The target is a DUF1934 domain-containing protein from Caryophanon.

Target sequence: MSNDLGASVNVRLVSTIDYTAGETERIEMWLDGQIVEKNNVKYLRYTEEHESRTITTTIKLAGQQSFIMRKGAVNMRLPLNITQRETGHYNSEAGSIPLWVDTHRLQYTYDNKSQFDVQYDLYVGGQQTGTYTLNLTFTEESS

Starting nanobody, numbered sequentially rather than by an antibody scheme: EVQLVESGGGLVQAGGSLRLSCVASGIRLSTPLSAWYRQPPGNERDWVATIIATKPSYADSVKGRFTVSRDNAKNTLYLQMNSLEPEDTATYYCWDFAYNIWGQGTLVTVSS

All structures and effects on binding described here are computed from a model's assessment of the interface, and none is measured.

## Mutant 1: P32L, F97I, Y99S

Combining P32L in CDR1 with F97I and Y99S in CDR3 is predicted to be deleterious. The binder's Phe97 lies against target Tyr90, Ile97, Leu99 and Val124, whereas isoleucine reaches only Tyr90. Leu32 loses target Val124, and Ser99 gives up target His50 and Ile55. Thinner packing is a plausible cause, though no single substitution can be blamed. The starting design remains the parent.

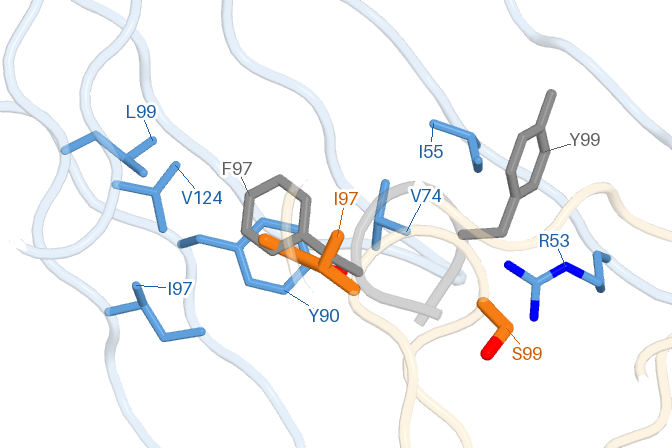
F97I and Y99S near target Arg53, Ile55, Tyr90 and Val124, with old side chains gray, new ones orange and target residues blue. Each close-up shows one of several predicted models, with close polar atoms joined by dashes; the text goes by what most predictions agree on, which may be fewer bonds.

## Mutant 2: I52V

I52V in CDR2 is predicted to be neutral. Valine is one carbon smaller than isoleucine but still rests against target Gln127, so that carbon appears dispensable. Neutral mutants are not carried forward, and Ile52 stays.

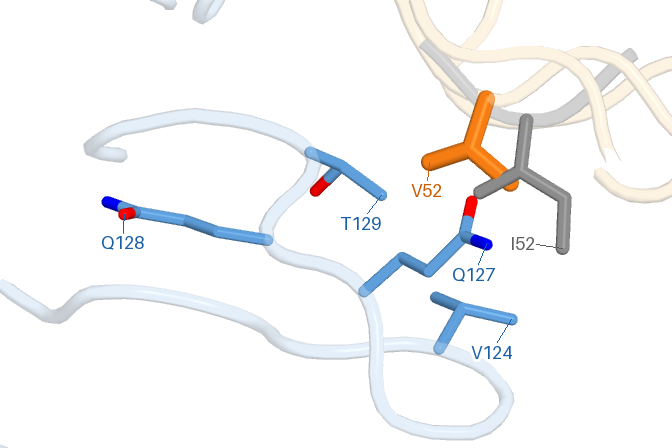
I52V beside target Val124, Gln127 and Thr129.

## Mutant 3: T31S, L33F, F97M

With T31S, L33F and F97M, predicted affinity is about the same. Ser31 still touches target Tyr19. Met97 keeps target Tyr90 and Val124 but loses Ile97 and Leu99, while the larger Phe33 in CDR1 now reaches target Ile97. One loop may be making up for packing that the other surrenders.

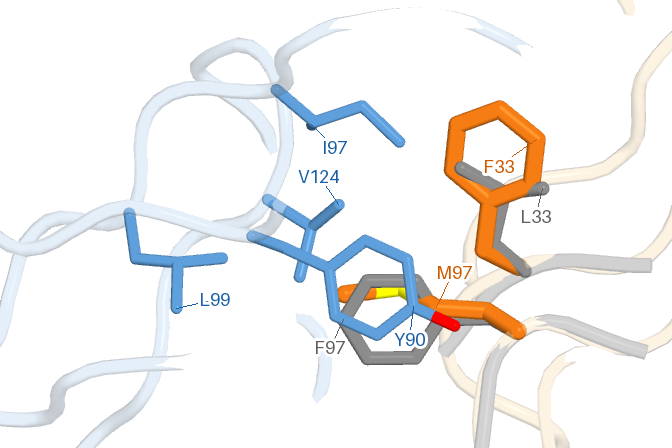
F97M and L33F with target Tyr90, Ile97, Leu99 and Val124.

## Mutant 4: P32Y, N100Q, I101Y

The calculation strongly disfavors P32Y, N100Q and I101Y together. In the parent, Pro32 sits on target Val124 and Thr129, Asn100 hydrogen-bonds to target Arg53 and the Ala73 backbone, and Ile101 leans on Arg53. Every replacement is larger, so crowding is possible, but the mutant cannot be placed reliably enough to tell.

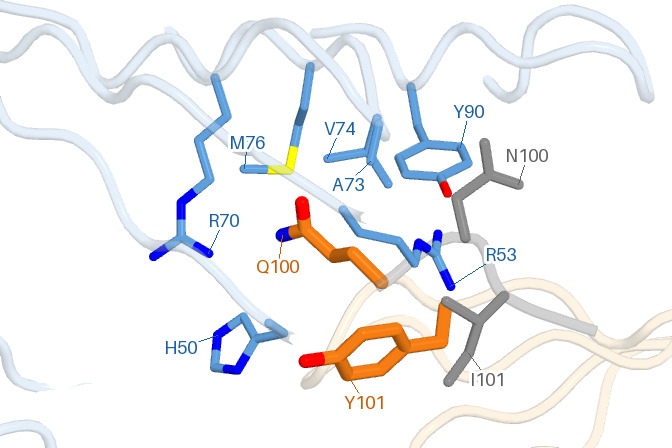
N100Q and I101Y near target Arg53, Ala73 and Val74.

## Mutant 5: Y99F

Removing a CDR3 hydroxyl through Y99F leaves predicted affinity essentially unchanged. Phe99 keeps the backbone hydrogen bond to target Arg53 but no longer packs against target His50 or Ile55. Those side-chain contacts therefore seem to contribute little.

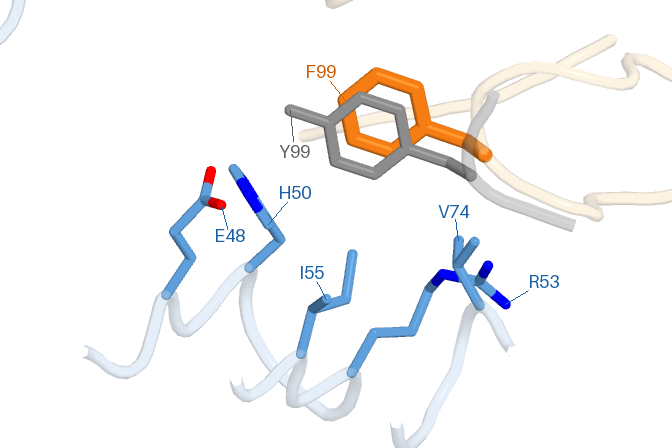
Y99F alongside target His50, Arg53 and Ile55.

## Mutant 6: L33G, I52F, F97Y

A mutant carrying L33G, I52F and F97Y is much less likely to bind, by the model. Glycine removes the side chain that met target Val124, Phe52 adds bulk near target Gln127, and Tyr97 brings a hydroxyl to a largely hydrophobic patch. Any of these could be costly, and no dependable structure emerges to distinguish them.

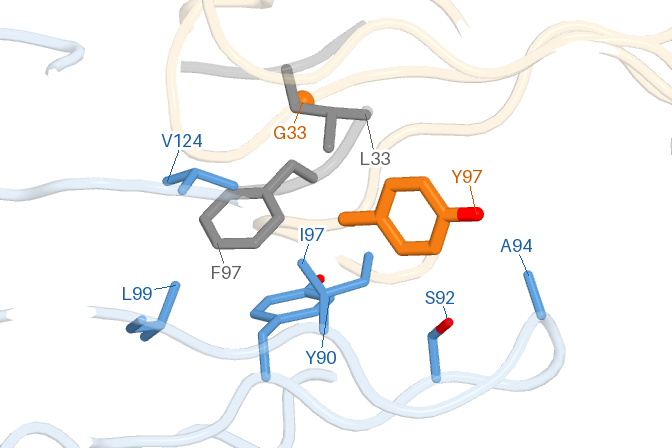
F97Y and L33G with target Tyr90, Ile97, Leu99 and Val124.

## Mutant 7: I101E

Predicted affinity is lower with I101E in CDR3. Glutamate forms a salt bridge with target Arg53, against which isoleucine simply packed. Elsewhere, binder Phe97 loses target Ile97, and Pro32 trades target Thr129 for Tyr19. The new charge pair may not repay these shifts and the cost of stripping water from a carboxylate.

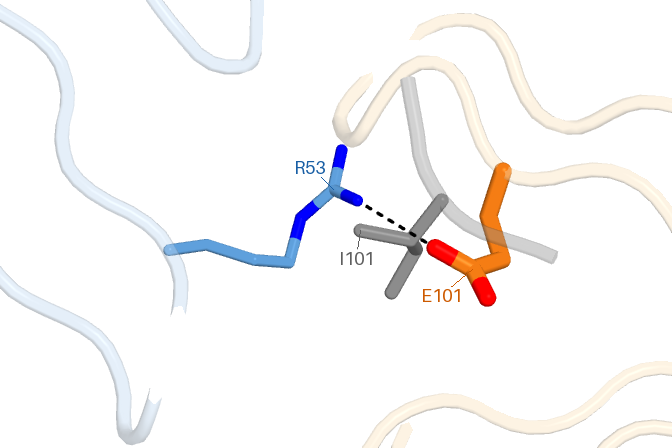
I101E next to target Arg53.

## Mutant 8: Y99P

Y99P is predicted to be strongly deleterious. Both tyrosine and phenylalanine at this CDR3 position make a backbone hydrogen bond to target Arg53. Proline lacks an amide hydrogen and restricts the backbone, so it may disrupt that bond or the loop's shape. This remains an inference, since the model finds no convincing bound arrangement.

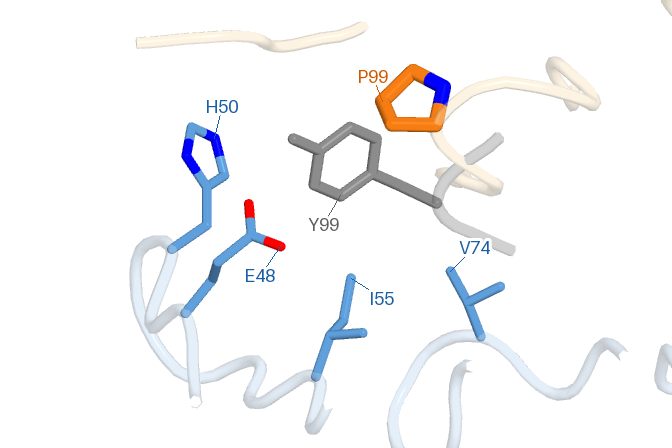
Y99P near target His50, Ile55 and Val74.

## Mutant 9: R28K, T31R, A98K

R28K and T31R in CDR1, together with A98K in CDR3, are favored by the calculation. Arg31 keeps threonine's contact with target Tyr19 and adds a salt bridge to Glu23, which loses its hydrogen bond to binder Asn72. Lys98 replaces an alanine that only grazed the target and pairs with target Glu25, the former partner of Arg28. Lys28 has no lasting contact.

Better placement of positive charge along this acidic strand probably explains the gain, although the substitutions are not tested separately. This mutant becomes the parent.

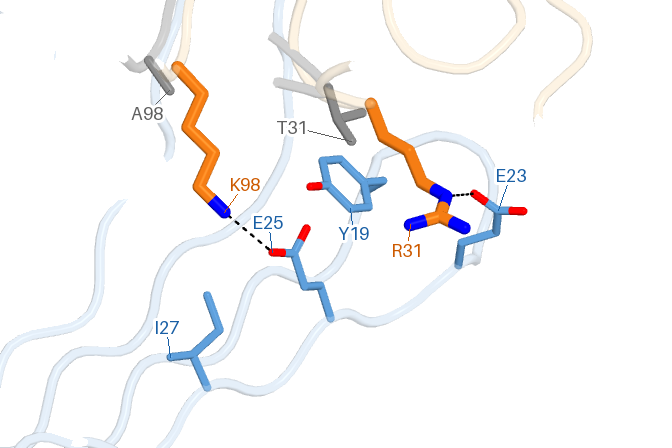
T31R and A98K with target Tyr19, Glu23 and Glu25.

## Mutant 10: A53G

Against the new parent, A53G in CDR2 is predicted to be neutral. The alanine methyl group touches target Ala21, while glycine makes no persistent contact, suggesting that this small patch of packing matters little.

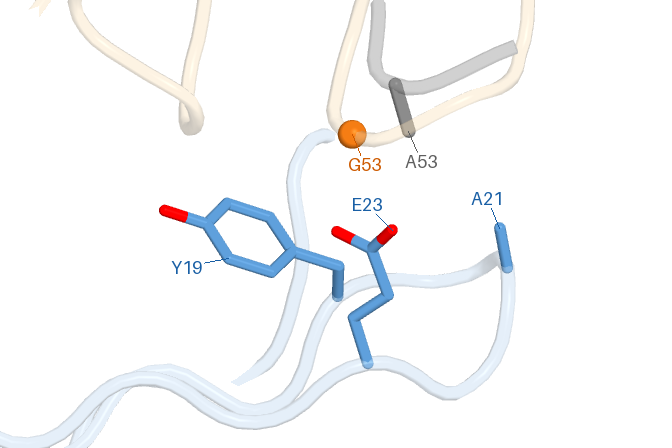
A53G beside target Tyr19, Ala21 and Glu23.

## Mutant 11: D96Y, N100F, I101N

The CDR3 substitutions D96Y, N100F and I101N give a far lower predicted affinity. Asp96 only brushes target Tyr90 in the parent, and Ile101 lies on target Arg53, but Asn100 hydrogen-bonds with target Arg53, Ala73 and Tyr90. A phenyl ring cannot reproduce its side-chain bond to the Ala73 backbone. That loss is only one candidate cause, because the mutant's placement is uncertain.

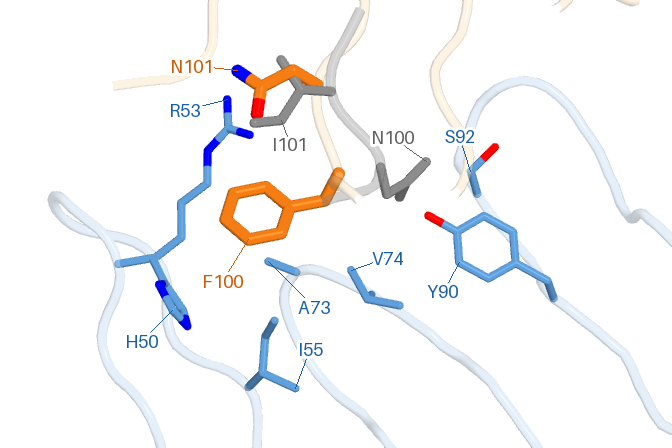
N100F and I101N near target Arg53, Ala73, Val74 and Tyr90.

## Mutant 12: N100T

N100T alone is strongly disfavored by the calculation. No trustworthy complex results, but the effect now belongs to binder position 100. Threonine is polar yet shorter than asparagine and branched close to the backbone. The site probably needs the particular reach and shape of asparagine to bond with target Ala73 while fitting beside Val74 and Tyr90.

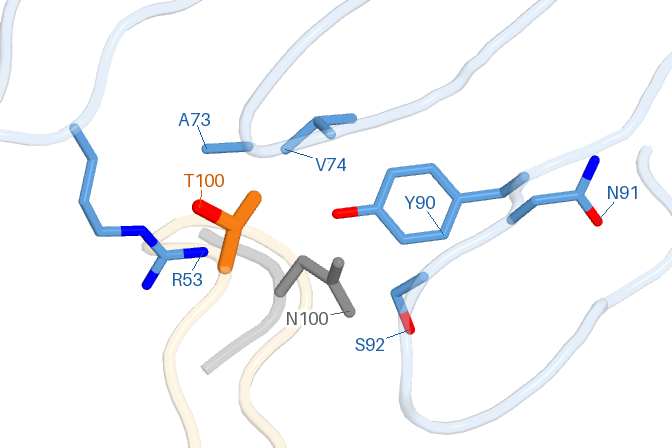
N100T with target Arg53, Ala73, Val74 and Tyr90.

## Mutant 13: R31Y

The CDR1 mutant R31Y is about as likely to bind as the parent, by the model. Tyrosine preserves packing with target Tyr19, adds a backbone hydrogen bond to it, and replaces the salt bridge to target Glu23 with a hydrogen bond and packing. A charge at position 31 thus appears optional in this parent.

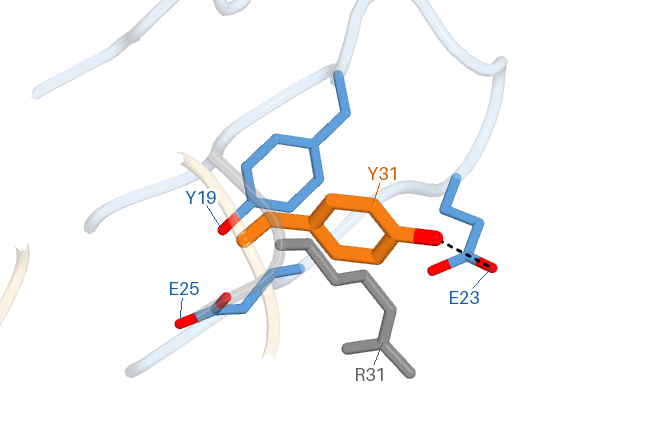
R31Y beside target Tyr19, Glu23 and Glu25.

## Mutant 14: A53I, K55F, S57T

Changing CDR2 through A53I, K55F and S57T is neither favored nor disfavored by the calculation. Ile53 meets target Thr129 instead of Ala21, Phe55 packs more fully against target Gln127, and Thr57 loses serine's marginal contact there. Other contacts come and go across the interface, and the added hydrophobic bulk brings no evident net gain.

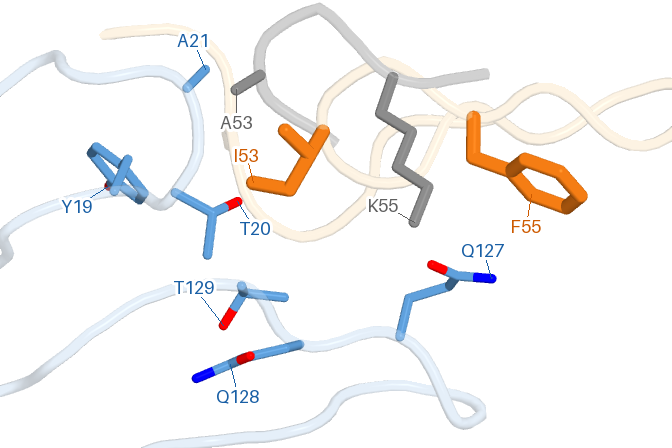
A53I and K55F near target Ala21, Gln127 and Thr129.

## Mutant 15: P32Y

On its own, P32Y in CDR1 is predicted to be neutral. Like proline in this parent, tyrosine contacts target Tyr19, and it adds a hydrogen bond to target Glu25 without apparent benefit. This tolerance points to N100Q or I101Y as the trouble in mutant 4, although that mutant has a different parent.

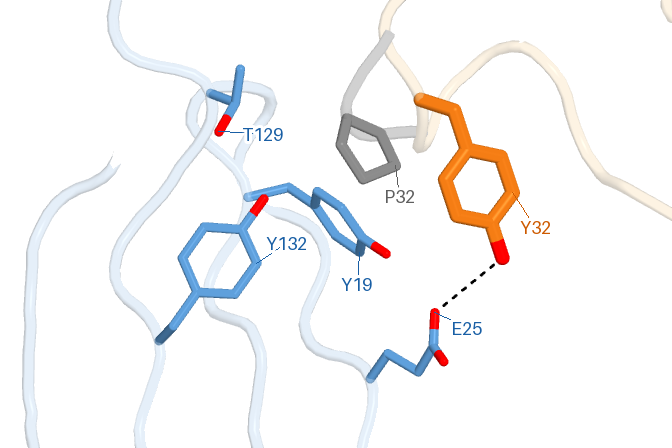
P32Y with target Tyr19, Glu25 and Thr129.

## Mutant 16: P32Y, F97W, N100W

When P32Y is joined by F97W and N100W, predicted affinity is much lower. Since P32Y alone is tolerated, suspicion falls on the tryptophans. One may overfill the space Phe97 occupies among target Tyr90, Leu99, Leu122 and Val124, and the other removes the Asn100 amide. The modelled complex is too uncertain to show either effect.

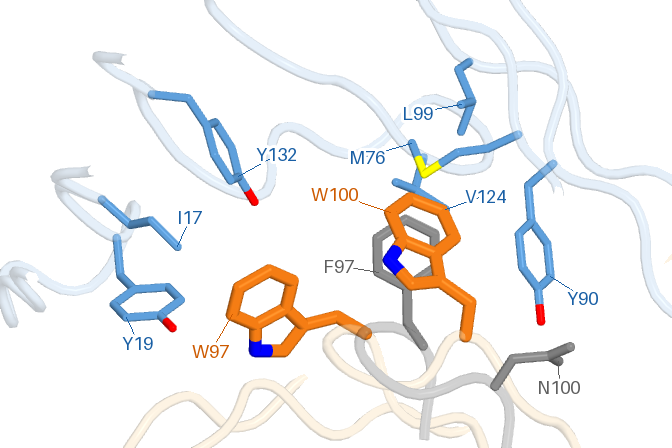
N100W and F97W near target Met76, Tyr90, Leu99 and Val124.

## Mutant 17: R31L

R31L makes little difference to predicted affinity. Leucine cannot form the salt bridge to target Glu23 and only skims Tyr19. The contacts do not explain why this costs so little, but the result cautions against crediting Arg31 alone for the gain in mutant 9.

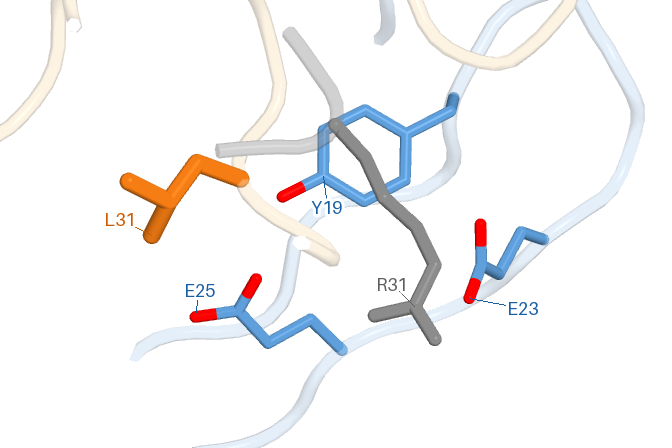
R31L beside target Tyr19, Glu23 and Glu25.

## Mutant 18: P32V

P32V in CDR1 is predicted to be beneficial. Where the parent's proline touches only target Tyr19, valine also reaches Val124 and Thr129. Binder Lys28 gains a salt bridge to target Glu23 and CDR2 repacks, while Leu33 loses target Val124 and Phe97 loses target Leu99.

Tyrosine at this position is neutral, so merely removing proline seems insufficient. A compact, branched side chain probably fits this surface better. The substitution is kept.

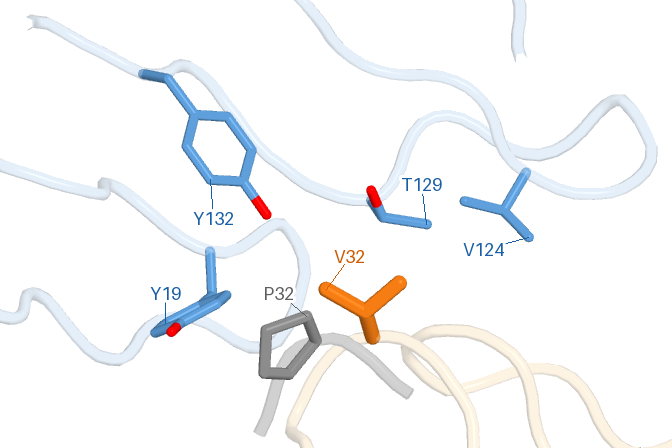
P32V among target Tyr19, Val124, Thr129 and Tyr132.

## The resulting design and what the target prefers

Mutant 18 is the best design overall, carrying R28K, T31R, P32V and A98K. Its predicted affinity is far higher than that of the starting nanobody, though confidence in the modelled interface is only moderate.

Final sequence: EVQLVESGGGLVQAGGSLRLSCVASGIKLSRVLSAWYRQPPGNERDWVATIIATKPSYADSVKGRFTVSRDNAKNTLYLQMNSLEPEDTATYYCWDFKYNIWGQGTLVTVSS

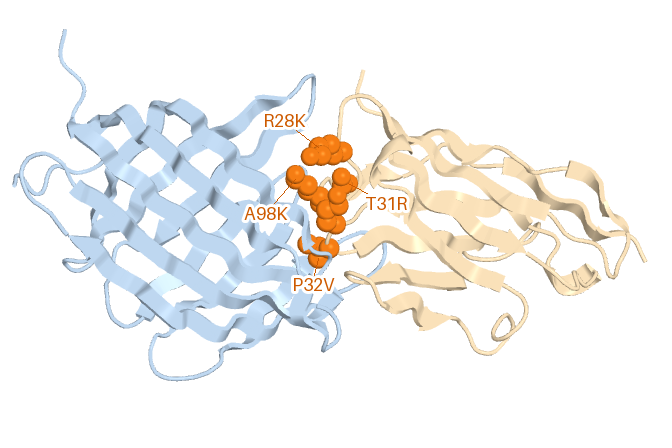
The final complex, with the target pale blue, the binder pale orange and side chains that differ from the start as orange spheres.

The predictions favor a binder anchored through CDR3. Asn100, bonded to the backbone of target Ala73, is the clearest requirement, as every mutant that replaces it is strongly disfavored. Position 99 accepts tyrosine or phenylalanine, both of which preserve the backbone bond to target Arg53. Phe97 and the unvaried Trp95 cover target Tyr90 and Ile97. Methionine is tolerated at binder position 97 alongside T31S and L33F, whereas isoleucine, tyrosine and tryptophan appear only in disfavored combinations.

Around this core, the calculation favors compact hydrophobic valine at binder position 32, against target Tyr19, Val124 and Thr129. It also favors Lys28, Arg31 and Lys98 as a set facing target Glu23 and Glu25, although position 31 is permissive, as are several CDR2 positions. The changes to avoid, by the model, are replacing Asn100, putting proline at position 99, and putting glutamate at position 101, even though it can pair with target Arg53.